# Shaping a minibinder against MlaB, swap by swap

The starting design was an 84-residue helical minibinder against Gulbenkiania MlaB, the STAS-domain component of the Mla transporter that maintains outer membrane lipid asymmetry.

Target sequence: MKVLTCPSARLDLAQAEQLFGLWQAAARNDDVTLDLSGVTSADSSALALILETLRAAGSAGHRVSVAHLPASLHGLAALYGLGPWLGRLEGNTAA

Starting binder: MTKKEELKELRKEARRLKKKGEDASASYYILKEAANFDGEEDPKELIEYQEAALEVLEENAEDDMDKEIAKNFKKAVKALKAAN

This is the structural model for those sequences.
Amino acid sequence: MKVLTCPSARLDLAQAEQLFGLWQAAARNDDVTLDLSGVTSADSSALALILETLRAAGSAGHRVSVAHLPASLHGLAALYGLGPWLGRLEGNTAA
Amino acid sequence: MTKKEELKELRKEARRLKKKGEDASASYYILKEAANFDGEEDPKELIEYQEAALEVLEENAEDDMDKEIAKNFKKAVKALKAAN
């Protein structure tokens, strides 16, 4: 299992684009935990990054978990119908 | 870039994605562009984006994940419209 972190407190479009290939590659090679404890500001591009990491992992037969999801992303997830997916990823970390 | 121009670019990129078989999904492009609307306080502008994004997602959903997202996103769009 690998733990992936965001190097910036802001997970926005620019940061998501920098992490996109790295997180997908990591998820293809091992189970990953996305540790967002350092993130204080995030937008919908963070959800895009998380979902594509999950898609890459699923294709390779690996799992994704999310730890310390910023509260603002819960609201954005609900707005775009992603609540069930995000809940599954958080539930994995609770186990 | 105006919000109308952003919607045009979303639809153009979705058509490119469908033709090229890129590594990223329709849901990725929709959420990436949605960041431009995350602070939008005018519900009409947000609903306009959501309707365009849902259309793109439904047109380009090819795996079970995107199909499930489209189903739930459709419900979310209906709820926002009903509230406004």
């Amino acid at each position: 299992m690998k733990v992936l972190t965001c190097p910036s407190a802001r997970l926005d479009l620019a940061q998501a684009e920098q992490l996109f290939g790295l997180w997908q590659a990591a998820a293809r090679n091992d189970d990953v935990t996305l540790d967002l404890s350092g993130v204080t500001s995030a937008d919908s591009s963070a959800l895009a990054l998380i979902l594509e990491t999950l898609r890459a992992a699923g294709s390779a037969g690996h799992r994704v978990s999310v730890a310390h999801l910023p509260a603002s992303l819960h609201g954005l997830a609900a707005l775009y119908g992603l609540g069930p997916w995000l809940g599954r990823l958080e539930g994995n970390t609770a186990a | 870039m105006t919000k109308k121009e952003e919607l045009k670019e979303l639809r153009k990129e979705a058509r490119r994605l469908k033709k090229k078989g890129e590594d990223a999904s329709a849901s990725y492009y929709i959420l990436k562009e949605a960041a431009n609307f995350d602070g939008e306080e005018d519900p009409k502008e947000l609903i306009e984006y959501q309707e365009a994004a849902l259309e793109v997602l439904e047109e380009n959903a090819e795996d079970d994940m995107d199909k499930e997202i489209a189903k739930n996103f459709k419900k979310a769009v209906k709820a926002l419209k009903a509230a406004n």

The binder's second helix lay against target Phe20, Leu47 and Ala48, while its third and fourth covered a largely hydrophobic patch including target Leu79, Tyr80, Leu82 and Trp85. Binder serines and aspartates surrounded target Arg55. All structures here were modeled, so every effect on binding is a prediction rather than a measurement.

Each variant was made from the best design so far, the parent. Residues belong to the binder unless marked as the target's.

## 1. Ser27→Asp + Asp66→Gln

Ser27 hydrogen-bonded to target Arg55, and Asp66 formed a salt bridge with it. For predicted binding, these swaps were highly detrimental. No reliable pose emerged, suggesting that a negative charge could not simply be moved around the arginine.

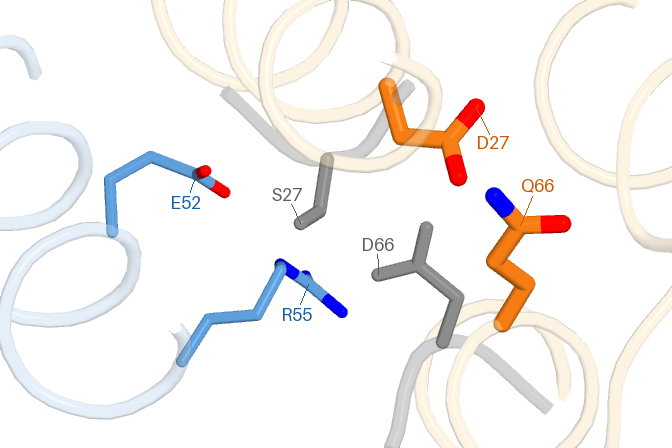
Ser27→Asp + Asp66→Gln overlaid on the parent's pose near target Glu52 and Arg55, with old side chains gray, new ones orange and target residues blue. Each close-up shows one of several predicted models, with close polar atoms joined by dashes; some don't hold up in repeat predictions, and the text doesn't count them.

## 2. Asp38→Asn + Asp66→Asn

Asp38 hydrogen-bonded to target Ser44, close to the like-charged target Asp43, while Asp66 paired with target Arg55. Against the parent, the variant's predicted binding came out worse.

Asn38 held no steady contact, Asn66 only grazed target Arg55, and Ser25 and Ser27 lost their hydrogen bonds to that arginine. Neutral amides probably sacrificed more attraction than they relieved repulsion.

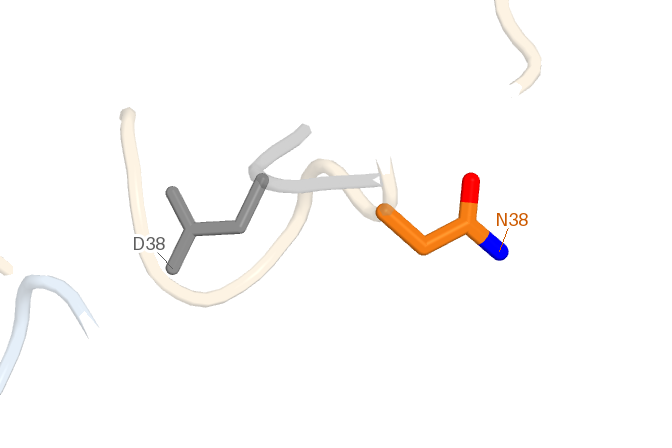
Asp38→Asn, with the parent overlaid on the variant's pose and no target residue near enough to draw.

## 3. Ser25→Gln + Ser27→Gln

Here both serines that hydrogen-bonded to target Arg55 were replaced; Ser25 had also bonded to target Glu52. Predicted binding was greatly diminished, with no dependable placement. Glutamine can form similar bonds but may have been too long for this spot.

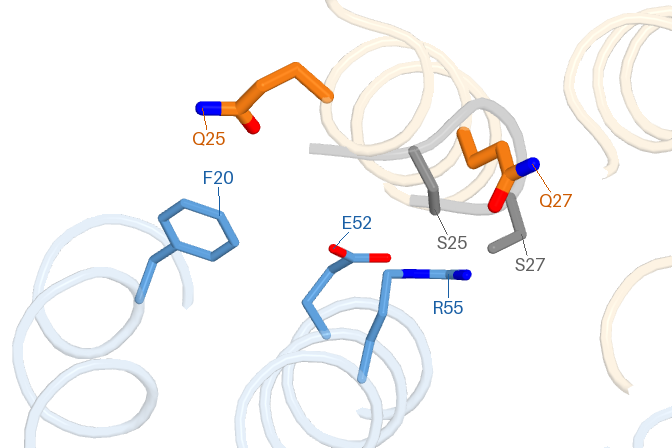
Ser25→Gln + Ser27→Gln overlaid on the parent's pose near target Phe20, Glu52 and Arg55.

## 4. Ser25→Lys + Gln50→Leu

Ser25 bridged target Glu52 and Arg55, and Gln50 hydrogen-bonded to the backbone of target Leu79. When these swaps were tried, binding dropped steeply, per the model.

The pose was uncertain. Lysine may have repelled the arginine, and leucine's side chain cannot replace glutamine's hydrogen bond.

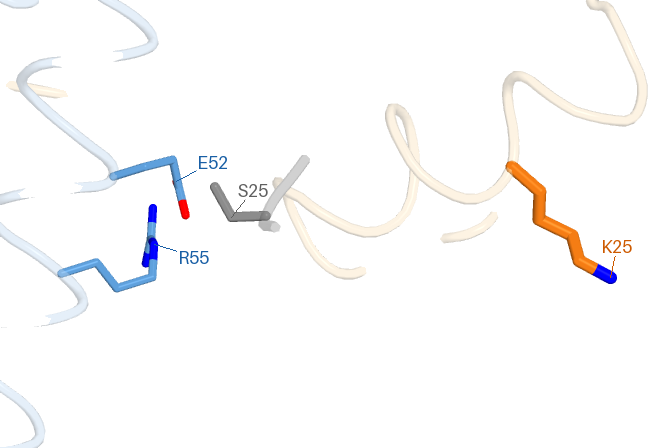
Ser25→Lys overlaid on the parent's pose beside target Glu52 and Arg55.

## 5. Tyr28→Met + Leu46→Phe

Tyr28 rested against target Phe20, Ala48 and Glu52, and Leu46 against target Leu79. Edited this way, the binder was expected to bind far less strongly. Without a trustworthy pose, neither the lost tyrosine ring nor the bulkier phenylalanine could be singled out.

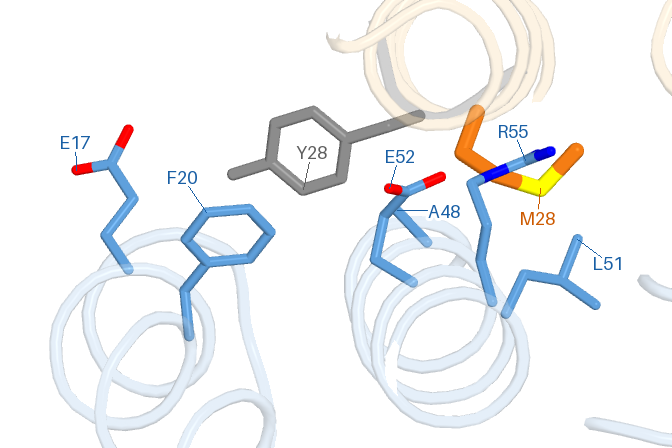
Tyr28→Met overlaid on the parent's pose near target Phe20, Ala48 and Glu52.

## 6. Asp63→Pro + Ile69→Leu

Asp63 formed a salt bridge with target Arg55, and Ile69 touched target Leu82. These interface swaps strongly disfavored predicted binding, and the model found no convincing arrangement. Proline removed a charge partner for the arginine and may also have distorted the binder's loop.

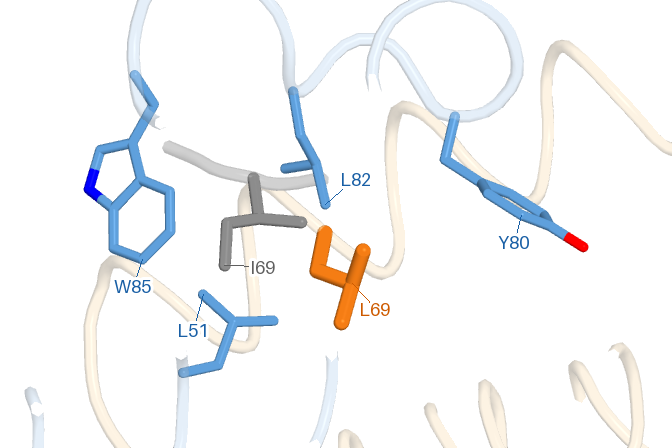
Ile69→Leu with target Leu51, Tyr80, Leu82 and Trp85.

## 7. Tyr28→Lys + Lys32→Arg

Tyr28 lay against target Phe20, Ala48 and Glu52, while Lys32 touched target Leu13 and paired with target Glu17. As far as predicted binding went, the swaps were beneficial, and this variant became the parent.

Lys28 still touched target Phe20 and Glu52. Arg32 kept lysine's contacts and added target Phe20. Elsewhere, the backbones of Leu31 and Ala35 gained hydrogen bonds to target Ser44. Long, positive side chains plausibly suited this mixture of hydrophobic and acidic surface.

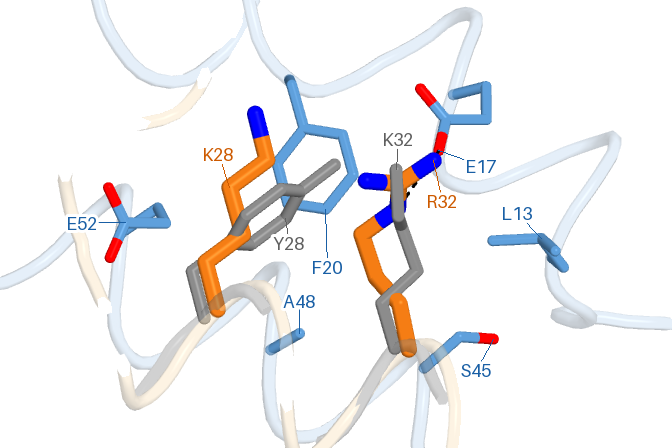
Tyr28→Lys + Lys32→Arg with target Leu13, Glu17, Phe20 and Glu52.

## 8. Asp38→Glu + Gln50→Lys

Asp38 bonded to target Ser44 and touched target Leu76; Gln50 bonded to target Leu79's backbone and touched target Tyr80. Compared with the parent, computed binding was far worse.

Glu38 kept the bonds to target Ser44 but left target Leu76. Lys50 merely leaned on target Leu79, which Leu46 no longer reached. A looser fit around these leucines may explain the decline.

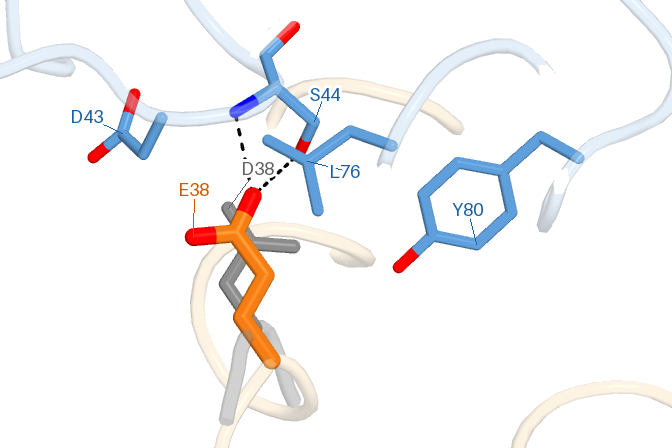
Asp38→Glu with target Asp43, Ser44, Leu76 and Tyr80.

## 9. Lys28→Val + Arg32→Leu

Here hydrophobic residues replaced the positive pair contacting target Leu13, Glu17, Phe20 and Glu52. Predicted binding was essentially unaffected, and the parent stayed.

Val28 touched target Glu52, Leu32 met target Ser45 and Ala48, and Leu31 and Ile69 reached target Leu51. New packing may have offset the lost salt bridge to target Glu17.

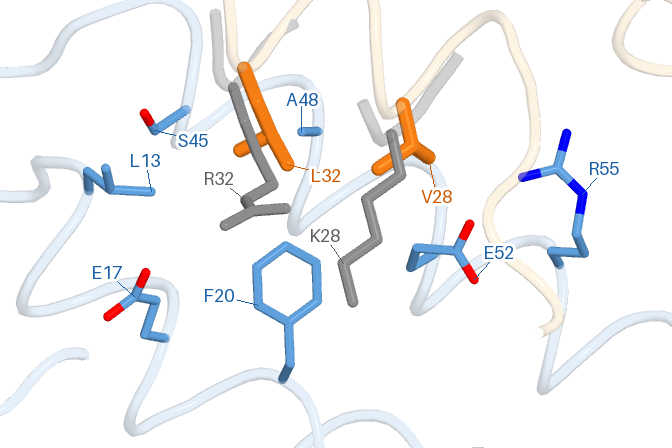
Lys28→Val + Arg32→Leu with target Glu17, Phe20, Ser45, Ala48 and Glu52.

## 10. Asp66→Glu + Glu68→Leu

Asp66 paired with target Arg55, and Glu68 lay against target Trp85. With these swaps, modeled binding fell sharply, leaving no credible pose. Glu66 preserved the charge, so its extra length, the loss of Glu68, or both may have been responsible.

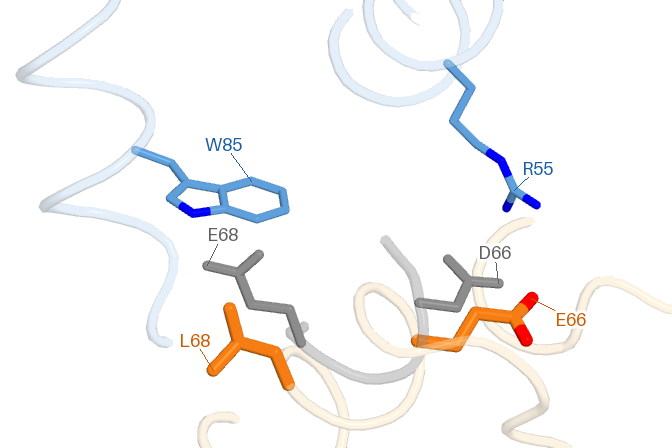
Asp66→Glu + Glu68→Leu with target Arg55 and Trp85.

## 11. Asp23→Phe + Tyr49→Trp

Asp23 had no consistent target contact, and Tyr49 only brushed target Tyr80. So edited, the binder was predicted to bind much more strongly, and it became the parent.

Trp49 hydrogen-bonded to target Tyr80, although the backbone bonds from Leu31 and Ala35 to target Ser44 disappeared. Tryptophan's ring NH may have been better placed to meet the tyrosine. Phe23 made no lasting contact, but an indirect contribution could not be excluded.

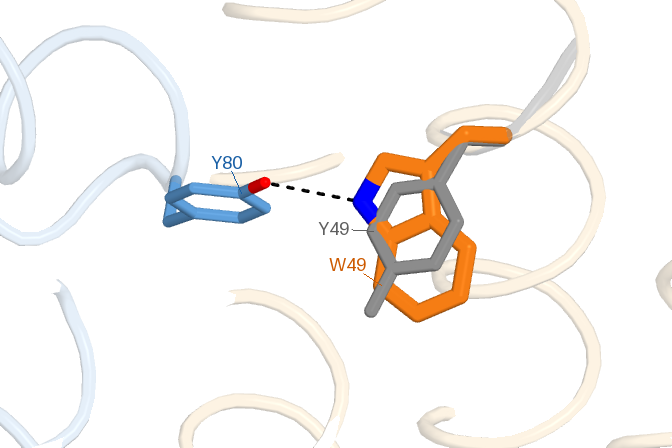
Tyr49→Trp beside target Tyr80.

## 12. Arg32→His + Ala35→Asp

Arg32 contacted target Leu13, Glu17 and Phe20, while Ala35 sat against target Asp43. These changes to the binding face heavily disfavored computed binding.

His32 retained only target Leu13, and Asp35 put negative charge beside target Asp43. Since variant 9 tolerated losing the same salt bridge, repulsion or a lack of replacement packing seemed the likelier cause.

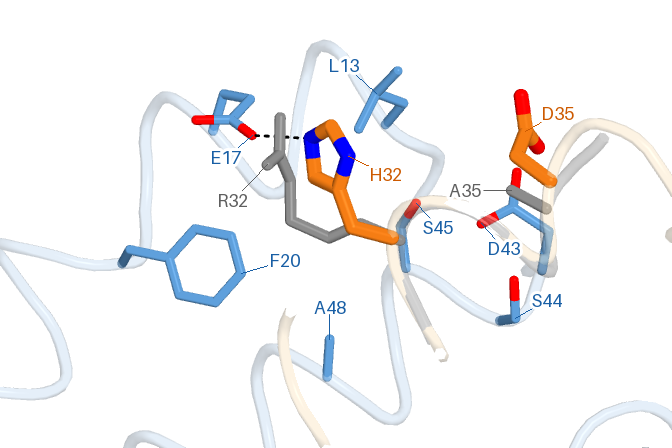
Arg32→His + Ala35→Asp with target Leu13, Glu17, Phe20 and Asp43.

## 13. Ala35→Gly + Ile69→Leu

Ala35 touched target Asp43, and Ile69 nestled against target Leu82 and Trp85. For modeled binding, the pair was detrimental.

Leu69 kept those partners. Gly35's backbone bonded to target Ser44, but Asp38 lost a bond to that serine and Arg32 left target Phe20. Flexible glycine may have loosened the binder's second helix.

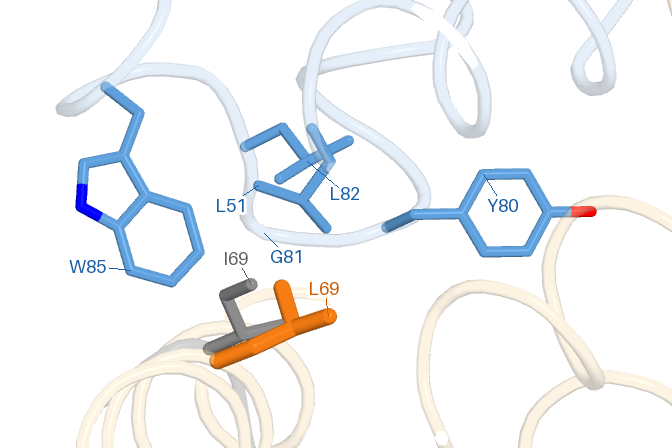
Ile69→Leu with target Leu51, Tyr80, Leu82 and Trp85.

## 14. Asp38→Tyr + Ala76→Ser

Asp38 hydrogen-bonded to target Ser44, while Ala76 skimmed target Ala78, Leu79 and Gly81. Relative to the parent, the prediction was far worse, with no reliable docking. A bulky ring probably fitted poorly where the short aspartate had sat, though Ser76 may have contributed.

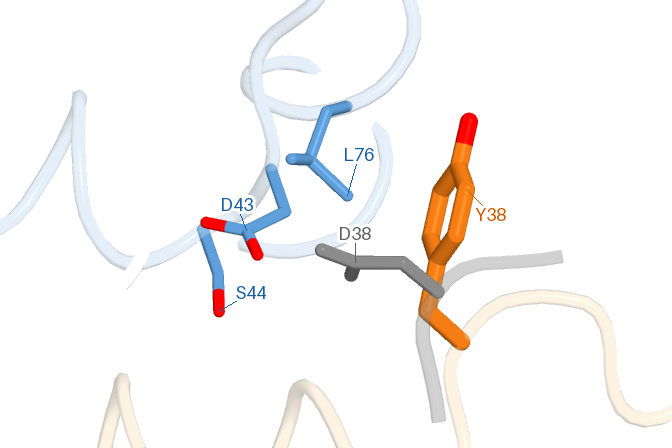
Asp38→Tyr with target Asp43, Ser44 and Leu76.

## 15. Leu31→Ile + Phe73→Leu

Here both original residues touched target Tyr80, with Leu31 also meeting target Leu47, Ala48 and Leu82. Predicted binding was much diminished.

Leu73 still reached target Tyr80, but Ile31 did not, and Trp49 lost its hydrogen bond to it. Both replacements were hydrophobic, suggesting that shape mattered too.

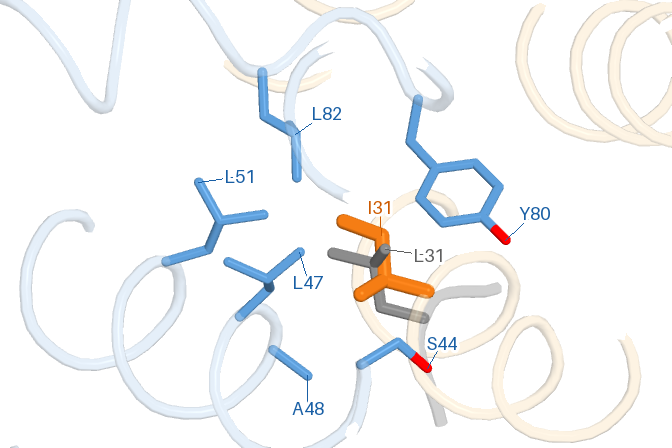
Leu31→Ile with target Ser44, Leu47, Ala48, Tyr80 and Leu82.

## 16. Asp63→Glu + Asn72→Leu

Asp63 paired with target Arg55, and Asn72 rested on target Gly81. On trying this combination, the model showed a large drop in binding and no settled pose. The longer acid may have misaligned the salt bridge, or leucine may have suited the target's polar backbone poorly.

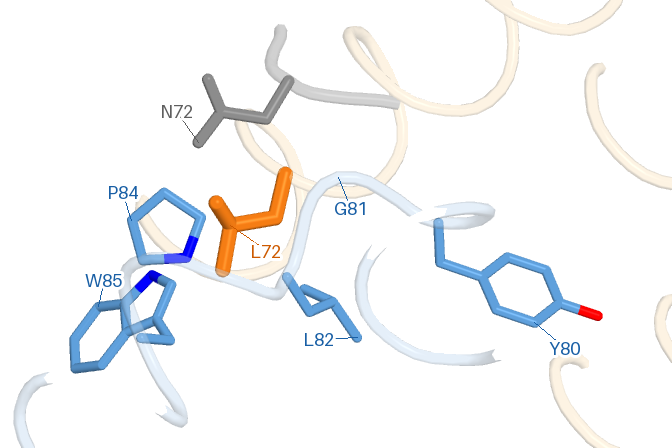
Asn72→Leu with target Tyr80, Gly81, Leu82, Pro84 and Trp85.

## 17. Asp38→Glu + Ile69→Met

Asp38 contacted target Asp43, Ser44 and Leu76, and Ile69 touched target Leu82 and Trp85. With these swaps, the binder was expected to bind less strongly.

Glu38 retained only target Asp43, and Met69 only target Leu82. Glutamate had missed target Leu76 in variant 8 too, hinting that aspartate fitted better, though this swap was never tried alone.

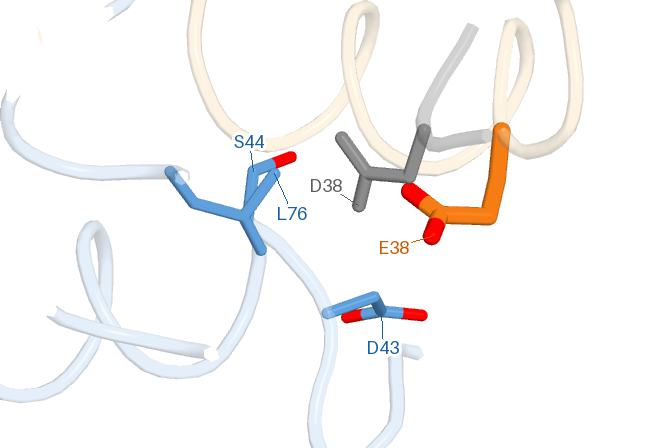
Asp38→Glu with target Asp43, Ser44 and Leu76.

## 18. Lys28→Tyr + Asn72→Asp

Lys28 lay against target Phe20 and Glu52, and Asn72 against target Gly81. Together, these interface swaps strongly disfavored predicted binding.

Tyr28 recovered its original contacts and Asp72 still touched target Gly81. However, Arg32 left target Phe20, and Trp49 lost its bond to target Tyr80. Those losses may have mattered, since contacts at the swapped positions did not explain the drop.

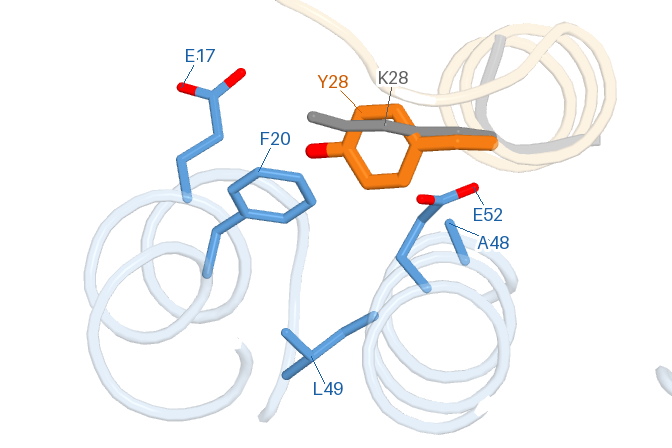
Lys28→Tyr with target Glu17, Phe20, Ala48 and Glu52.

## What MlaB wants from a binder

The best design was variant 11, carrying Asp23→Phe + Tyr28→Lys + Lys32→Arg + Tyr49→Trp. Its interface was confidently modeled, and its predicted binding was far better than the starting design's.

Final binder: MTKKEELKELRKEARRLKKKGEFASASKYILREAANFDGEEDPKELIEWQEAALEVLEENAEDDMDKEIAKNFKKAVKALKAAN

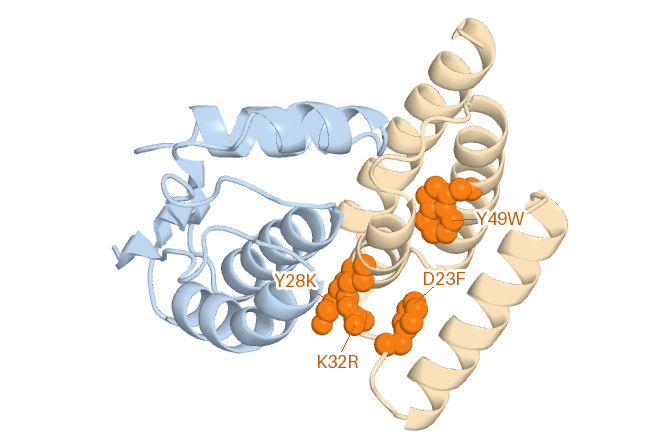
The final complex, with the target pale blue, the binder pale orange and side chains changed from the start as orange spheres.

The predictions favor short polar partners around target Arg55: Ser25, Ser27, Asp63 and Asp66. They likewise favor Asp38 beside target Ser44, with a small, neutral Ala35 nearby. Around target Tyr80 and its hydrophobic neighbors, they favor Leu31, Ile69 and Phe73 for packing, with Trp49 and Gln50 supplying hydrogen bonds. Met65 also packed against the target but was never varied. Positions 28 and 32 appear more tolerant, with lysine and arginine performing about as well as valine and leucine.

The predictions argue against lengthening or neutralizing the partners of target Arg55 and Ser44, adding an acid beside target Asp43, or reshaping the packing around target Tyr80. Because every swap came with another, these preferences for individual positions remain inferences.